User: The target is the uncharacterized protein R02378 from Rhizobium meliloti.

Target sequence: MALYIKDPTVDRMAEKLQERLGVRTKTDAVRIALQHELDRVEDEIPLREKLAALRQQARDRLGPPVHGIDMKKLMDELWEEGE

Starting minibinder: SDLKRAMRLALKIAMTLAEEPDFSELFMEVFENNITKALLGLGSAKSLASALKKDINDIVKRIEKEDIDPKKKKEVKKLAKKLIKAFAKVAANN

Reply: All structures and outcomes here are computed predictions, untested by experiment.

User: The first trial changes the binder's E to Y at position 32 and K to M at position 37. Does that leave affinity intact?

Reply: Yes, predicted affinity is intact. In helix 2, Y32 keeps the contact with target M71 and adds a hydrogen bond to the backbone of target I69. M37 still rests against target L62 and V66 but cannot make lysine's hydrogen bonds to the target backbone. Gain and loss may cancel. The starting design remains the current lead.

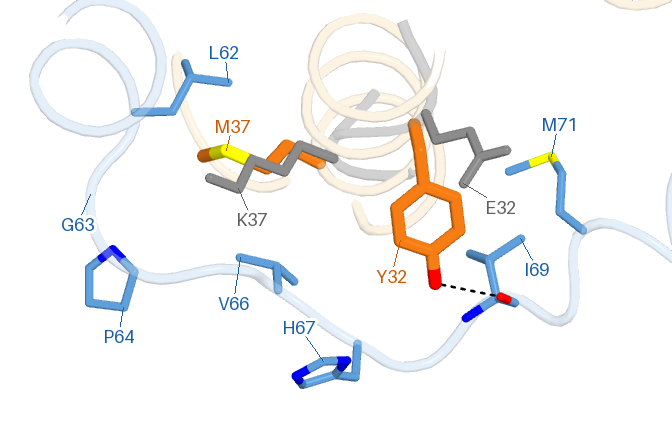
E to Y at position 32 and K to M at position 37 (old side chains gray, new orange), with target L62, V66, I69 and M71 in blue. Here and below, any dashes link polar atoms that lie close in one sampled model; a bond that most other predictions lack is treated as absent in the text.

User: Rate L to M at position 11 as positive, negative or null for affinity.

Reply: Null, most likely, by the prediction. This helix 1 residue touches target M75 either way. Methionine also reaches target W79, to no evident benefit, and is not kept.

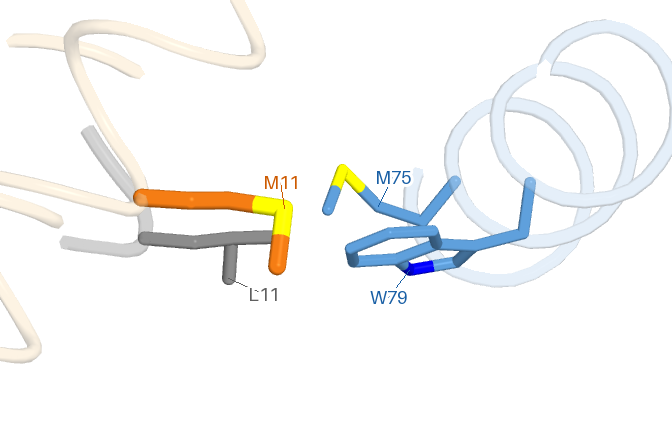
L to M at position 11, with target M75 and W79.

User: Sort K to D at position 54 into stronger binder, weaker binder or no change.

Reply: No change is predicted. Both side chains lie against target R61 from helix 3. Aspartate might seem the better partner for arginine, but it forms no salt bridge, and the current lead stands.

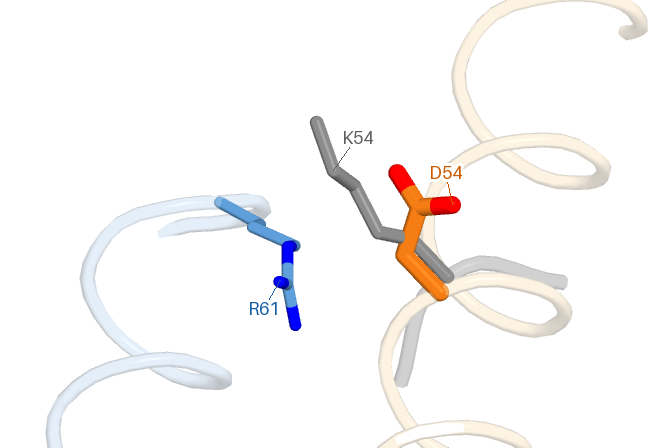
K to D at position 54, with target R61.

User: Does L to M at position 39 make the binder stickier?

Reply: No, about equally sticky in the model. Leucine in helix 2 has no consistent partner, whereas methionine meets target I69. Binder T36 and L42 lose touch with target V66, perhaps offsetting that. The edit is dropped.

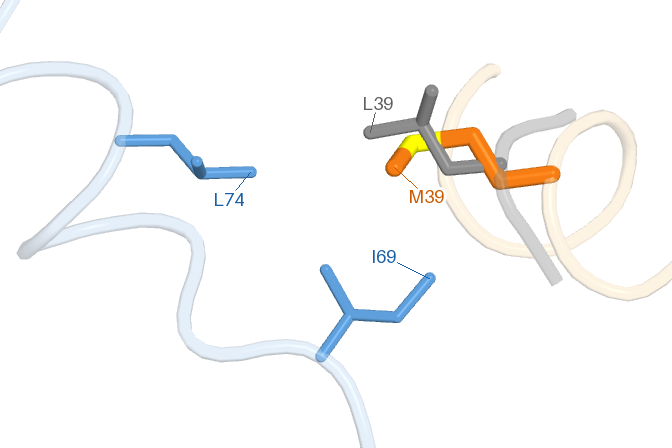
L to M at position 39, with target I69 and L74.

User: Would you expect L to Q at position 40, with L to E at position 42, to loosen the binder's hold?

Reply: Yes, the predicted hold loosens. Binder L40 in helix 2 covers target I69, and L42 in the following loop covers target V66. With the polar replacements, the binder cannot be placed reliably, so the new contacts are unknown. Lost hydrophobic packing is a plausible cause, though neither edit can be blamed alone. Both leucines stay.

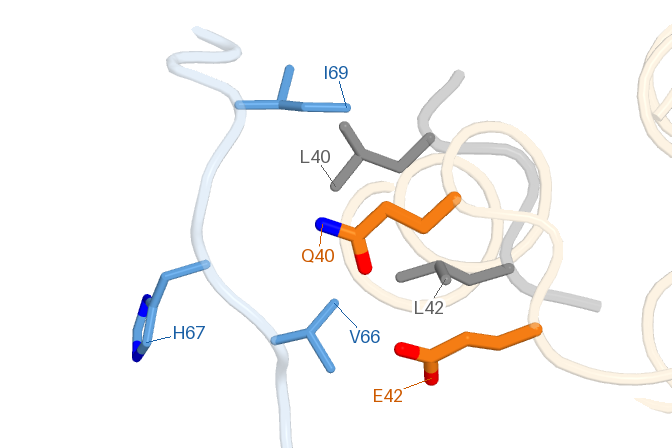
L to Q at position 40 and L to E at position 42, with target V66, H67 and I69.

User: Does R to K at position 8 leave affinity intact?

Reply: Yes, computed affinity is intact. Arginine in helix 1 only grazes target E83, while lysine leans on target W79. Elsewhere, binder D22 loses its salt bridge to target R48. The current lead is unchanged.

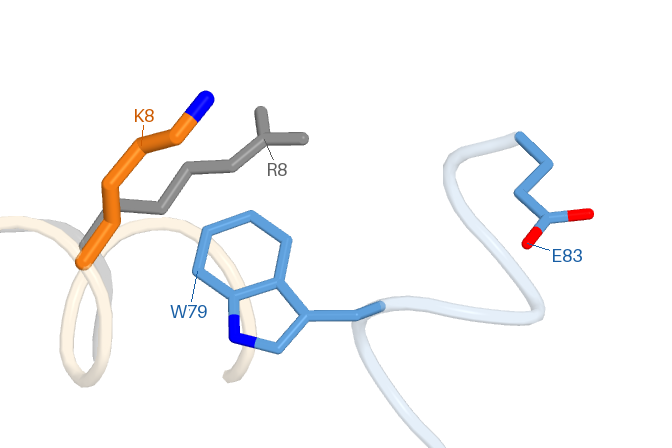
R to K at position 8, with target W79 and E83.

User: Is L to I at position 48 positive, negative or null for affinity?

Reply: Most likely null, as modelled. Leucine in helix 3 sits against target L62, which isoleucine hardly reaches. Thinning this contact seems tolerable but gains nothing, so leucine stays.

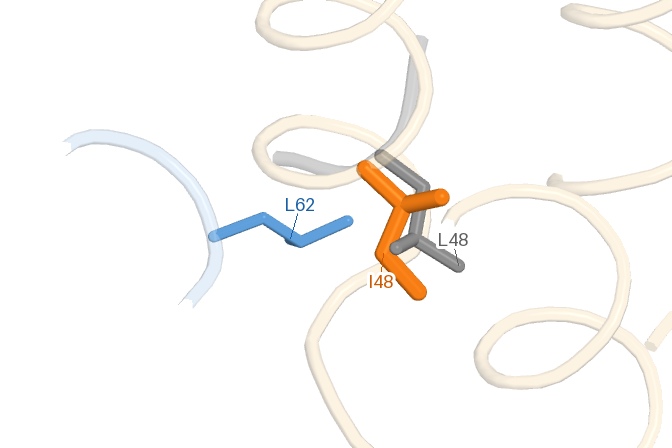
L to I at position 48, with target L62.

User: Which bin fits K to V at position 4 plus I to L at position 59: stronger, weaker or no change?

Reply: No change in predicted binding. V4 in helix 1 keeps lysine's contact with target L78 but gives up the salt bridge to target E83. Position 59 in helix 3 just brushes target L54 with either side chain. Neither edit is kept.

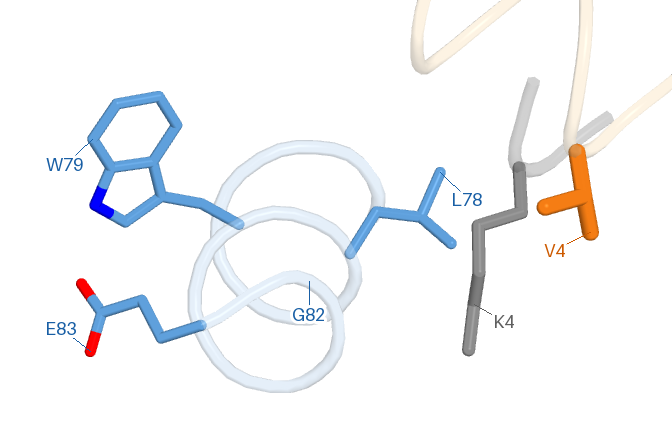
K to V at position 4, with target L78 and E83.

User: Does K to L at position 4 make it stickier instead?

Reply: No, it is predicted to be about as sticky. Leucine likewise touches target L78 and loses target E83, suggesting that this salt bridge is dispensable. The starting design is still the current lead.

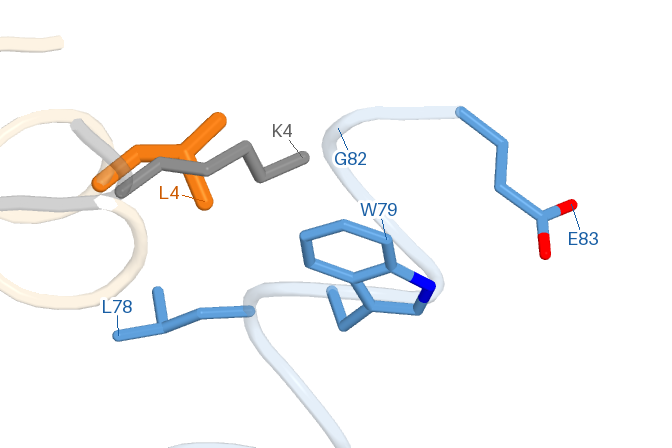
K to L at position 4, with target L78 and E83.

User: Would you expect T to Q at position 36 to loosen the hold?

Reply: No, it tightens the predicted hold. Threonine in helix 2 touches target V66 and I69. Glutamine keeps both, reaches target H67 and M71, and hydrogen bonds to the backbone of target G68 and I69. Its longer side chain probably brings an amide within reach of backbone groups that the loop leaves exposed. This design becomes the current lead.

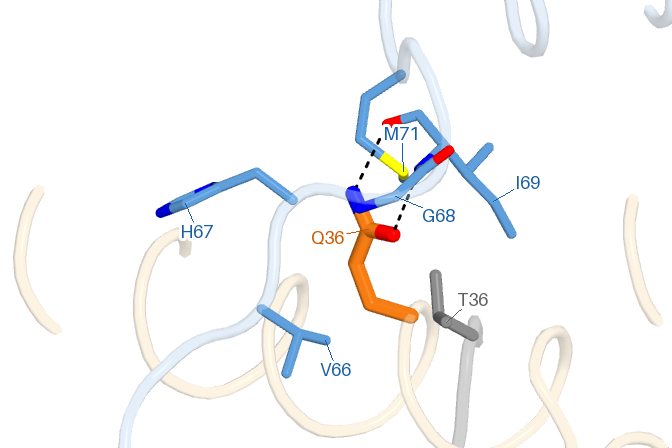
T to Q at position 36, with target V66, H67, G68, I69 and M71.

User: On that design, does K to R at position 37 leave affinity intact?

Reply: Predicted affinity actually increases. Both residues reach from helix 2 to target L62 and V66 and hydrogen bond to the backbone of target L62 and P64. Arginine lacks lysine's bond to target G63, so the contacts alone do not explain the gain. Its broad guanidinium group may fit the carbonyls better. R37 joins Q36 in the current lead.

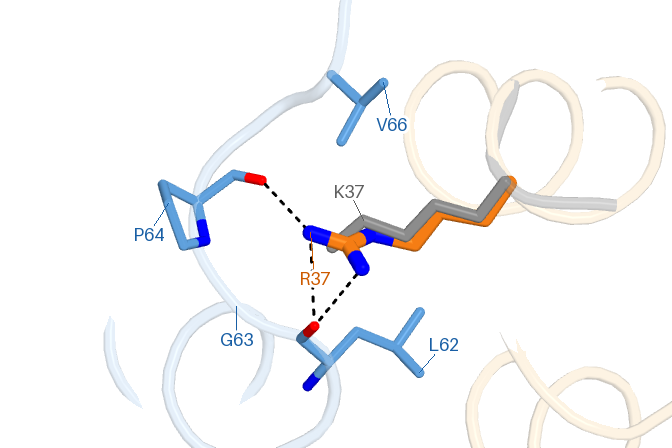
K to R at position 37, with target L62, G63, P64 and V66.

User: Rate E to D at position 25, together with R to Q at position 62, as positive, negative or null.

Reply: Slightly positive, most likely, for predicted affinity. Binder R62 in helix 3 touches target L51 and L54 but puts a positive charge near target K50. Neutral Q62 settles against that lysine, plausibly easing repulsion. In helix 2, D25 skims target R55, where glutamate has no lasting contact. The effects cannot be separated, and both edits carry forward.

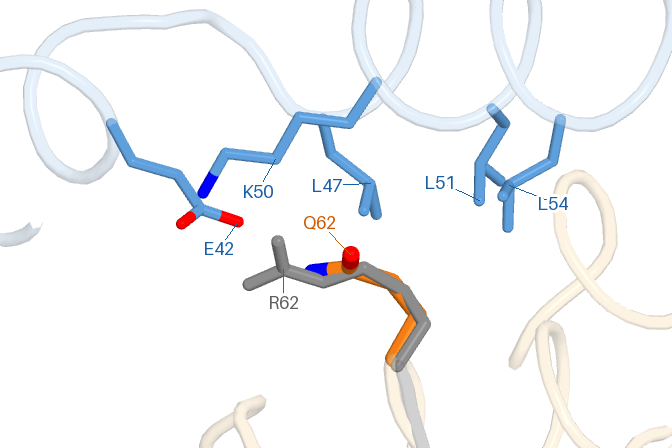
R to Q at position 62, with target K50, L51 and L54.

User: Sort L to M at position 11 plus D to S at position 55: stronger, weaker or no change?

Reply: A slightly stronger binder is predicted. M11 touches target M75, as leucine does. In helix 3, D55 contacts target A58 and forms a salt bridge with target R61, whereas S55 hydrogen bonds to that arginine. Binder N33 also gains contact with target L62. The methionine alone makes no difference in the starting design, which hints at serine, but the background now differs. Both edits enter the current lead.

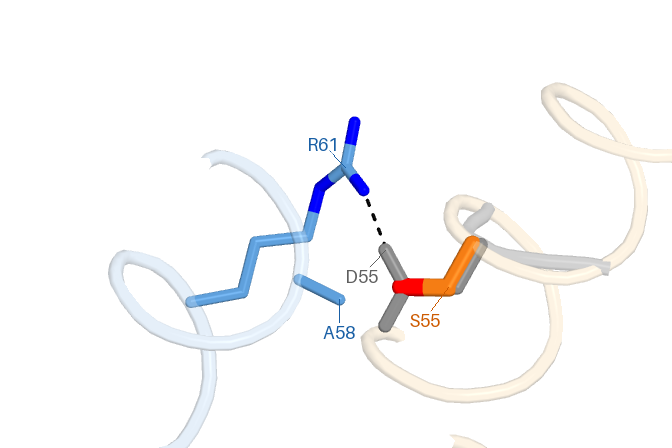
D to S at position 55, with target A58 and R61.

User: Does I to W at position 35 make the binder stickier?

Reply: No, less sticky by the prediction. Tryptophan in helix 2 keeps isoleucine's contact with target M71 and adds target L74. Other contacts appear too, but binder Q36 parts from target V66, binder L40 from target G68, and binder L3 from target L78. The bulky ring may disturb the fit of the neighboring target loop. Isoleucine stays.

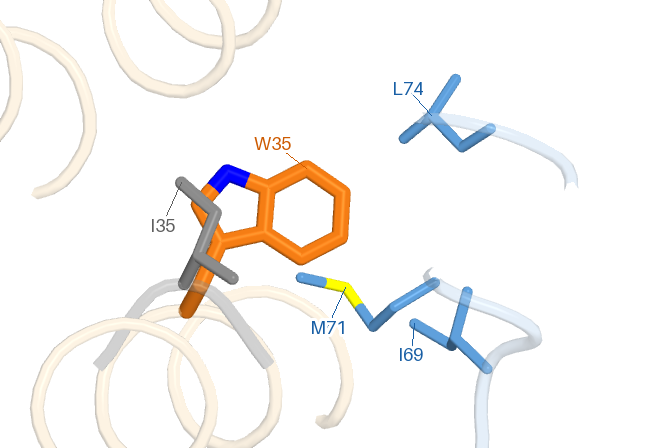
I to W at position 35, with target I69, M71 and L74.

User: Which design is best overall?

Reply: The current lead, carrying M11, D25, Q36, R37, S55 and Q62. It is predicted to bind far better than the start, with moderate confidence in its interface.

Final sequence: SDLKRAMRLAMKIAMTLAEEPDFSDLFMEVFENNIQRALLGLGSAKSLASALKKSINDIVKQIEKEDIDPKKKKEVKKLAKKLIKAFAKVAANN

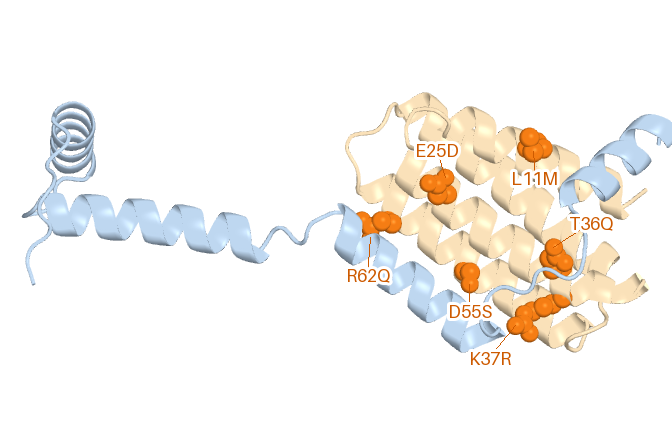
The whole final complex, with the target pale blue, the binder pale orange and side chains that differ from the start as orange spheres.

User: What does this target want from a binder?

Reply: The predictions most clearly favor long hydrogen-bonding side chains facing the target backbone from L62 to I69: glutamine at binder position 36 and arginine at 37.

Hydrophobic contacts flank them in the favored design. Binder F23 and L26 meet the target helix around L51, binder I35 and L40 meet target M71 and I69, and binder L3, M7 and M11 meet the target helix around M75 and L78. More tentatively, since each comes from a paired edit, the predictions favor neutral polar residues at binder positions 55 and 62, facing target R61 and K50, while binder D58 retains a salt bridge to target R61.

They disfavor bulky tryptophan at binder position 35 and making positions 40 and 42 polar together. The substitutions tried at positions 4, 8, 39, 48 and 54 matter little, and an extra contact alone is no promise of better predicted binding.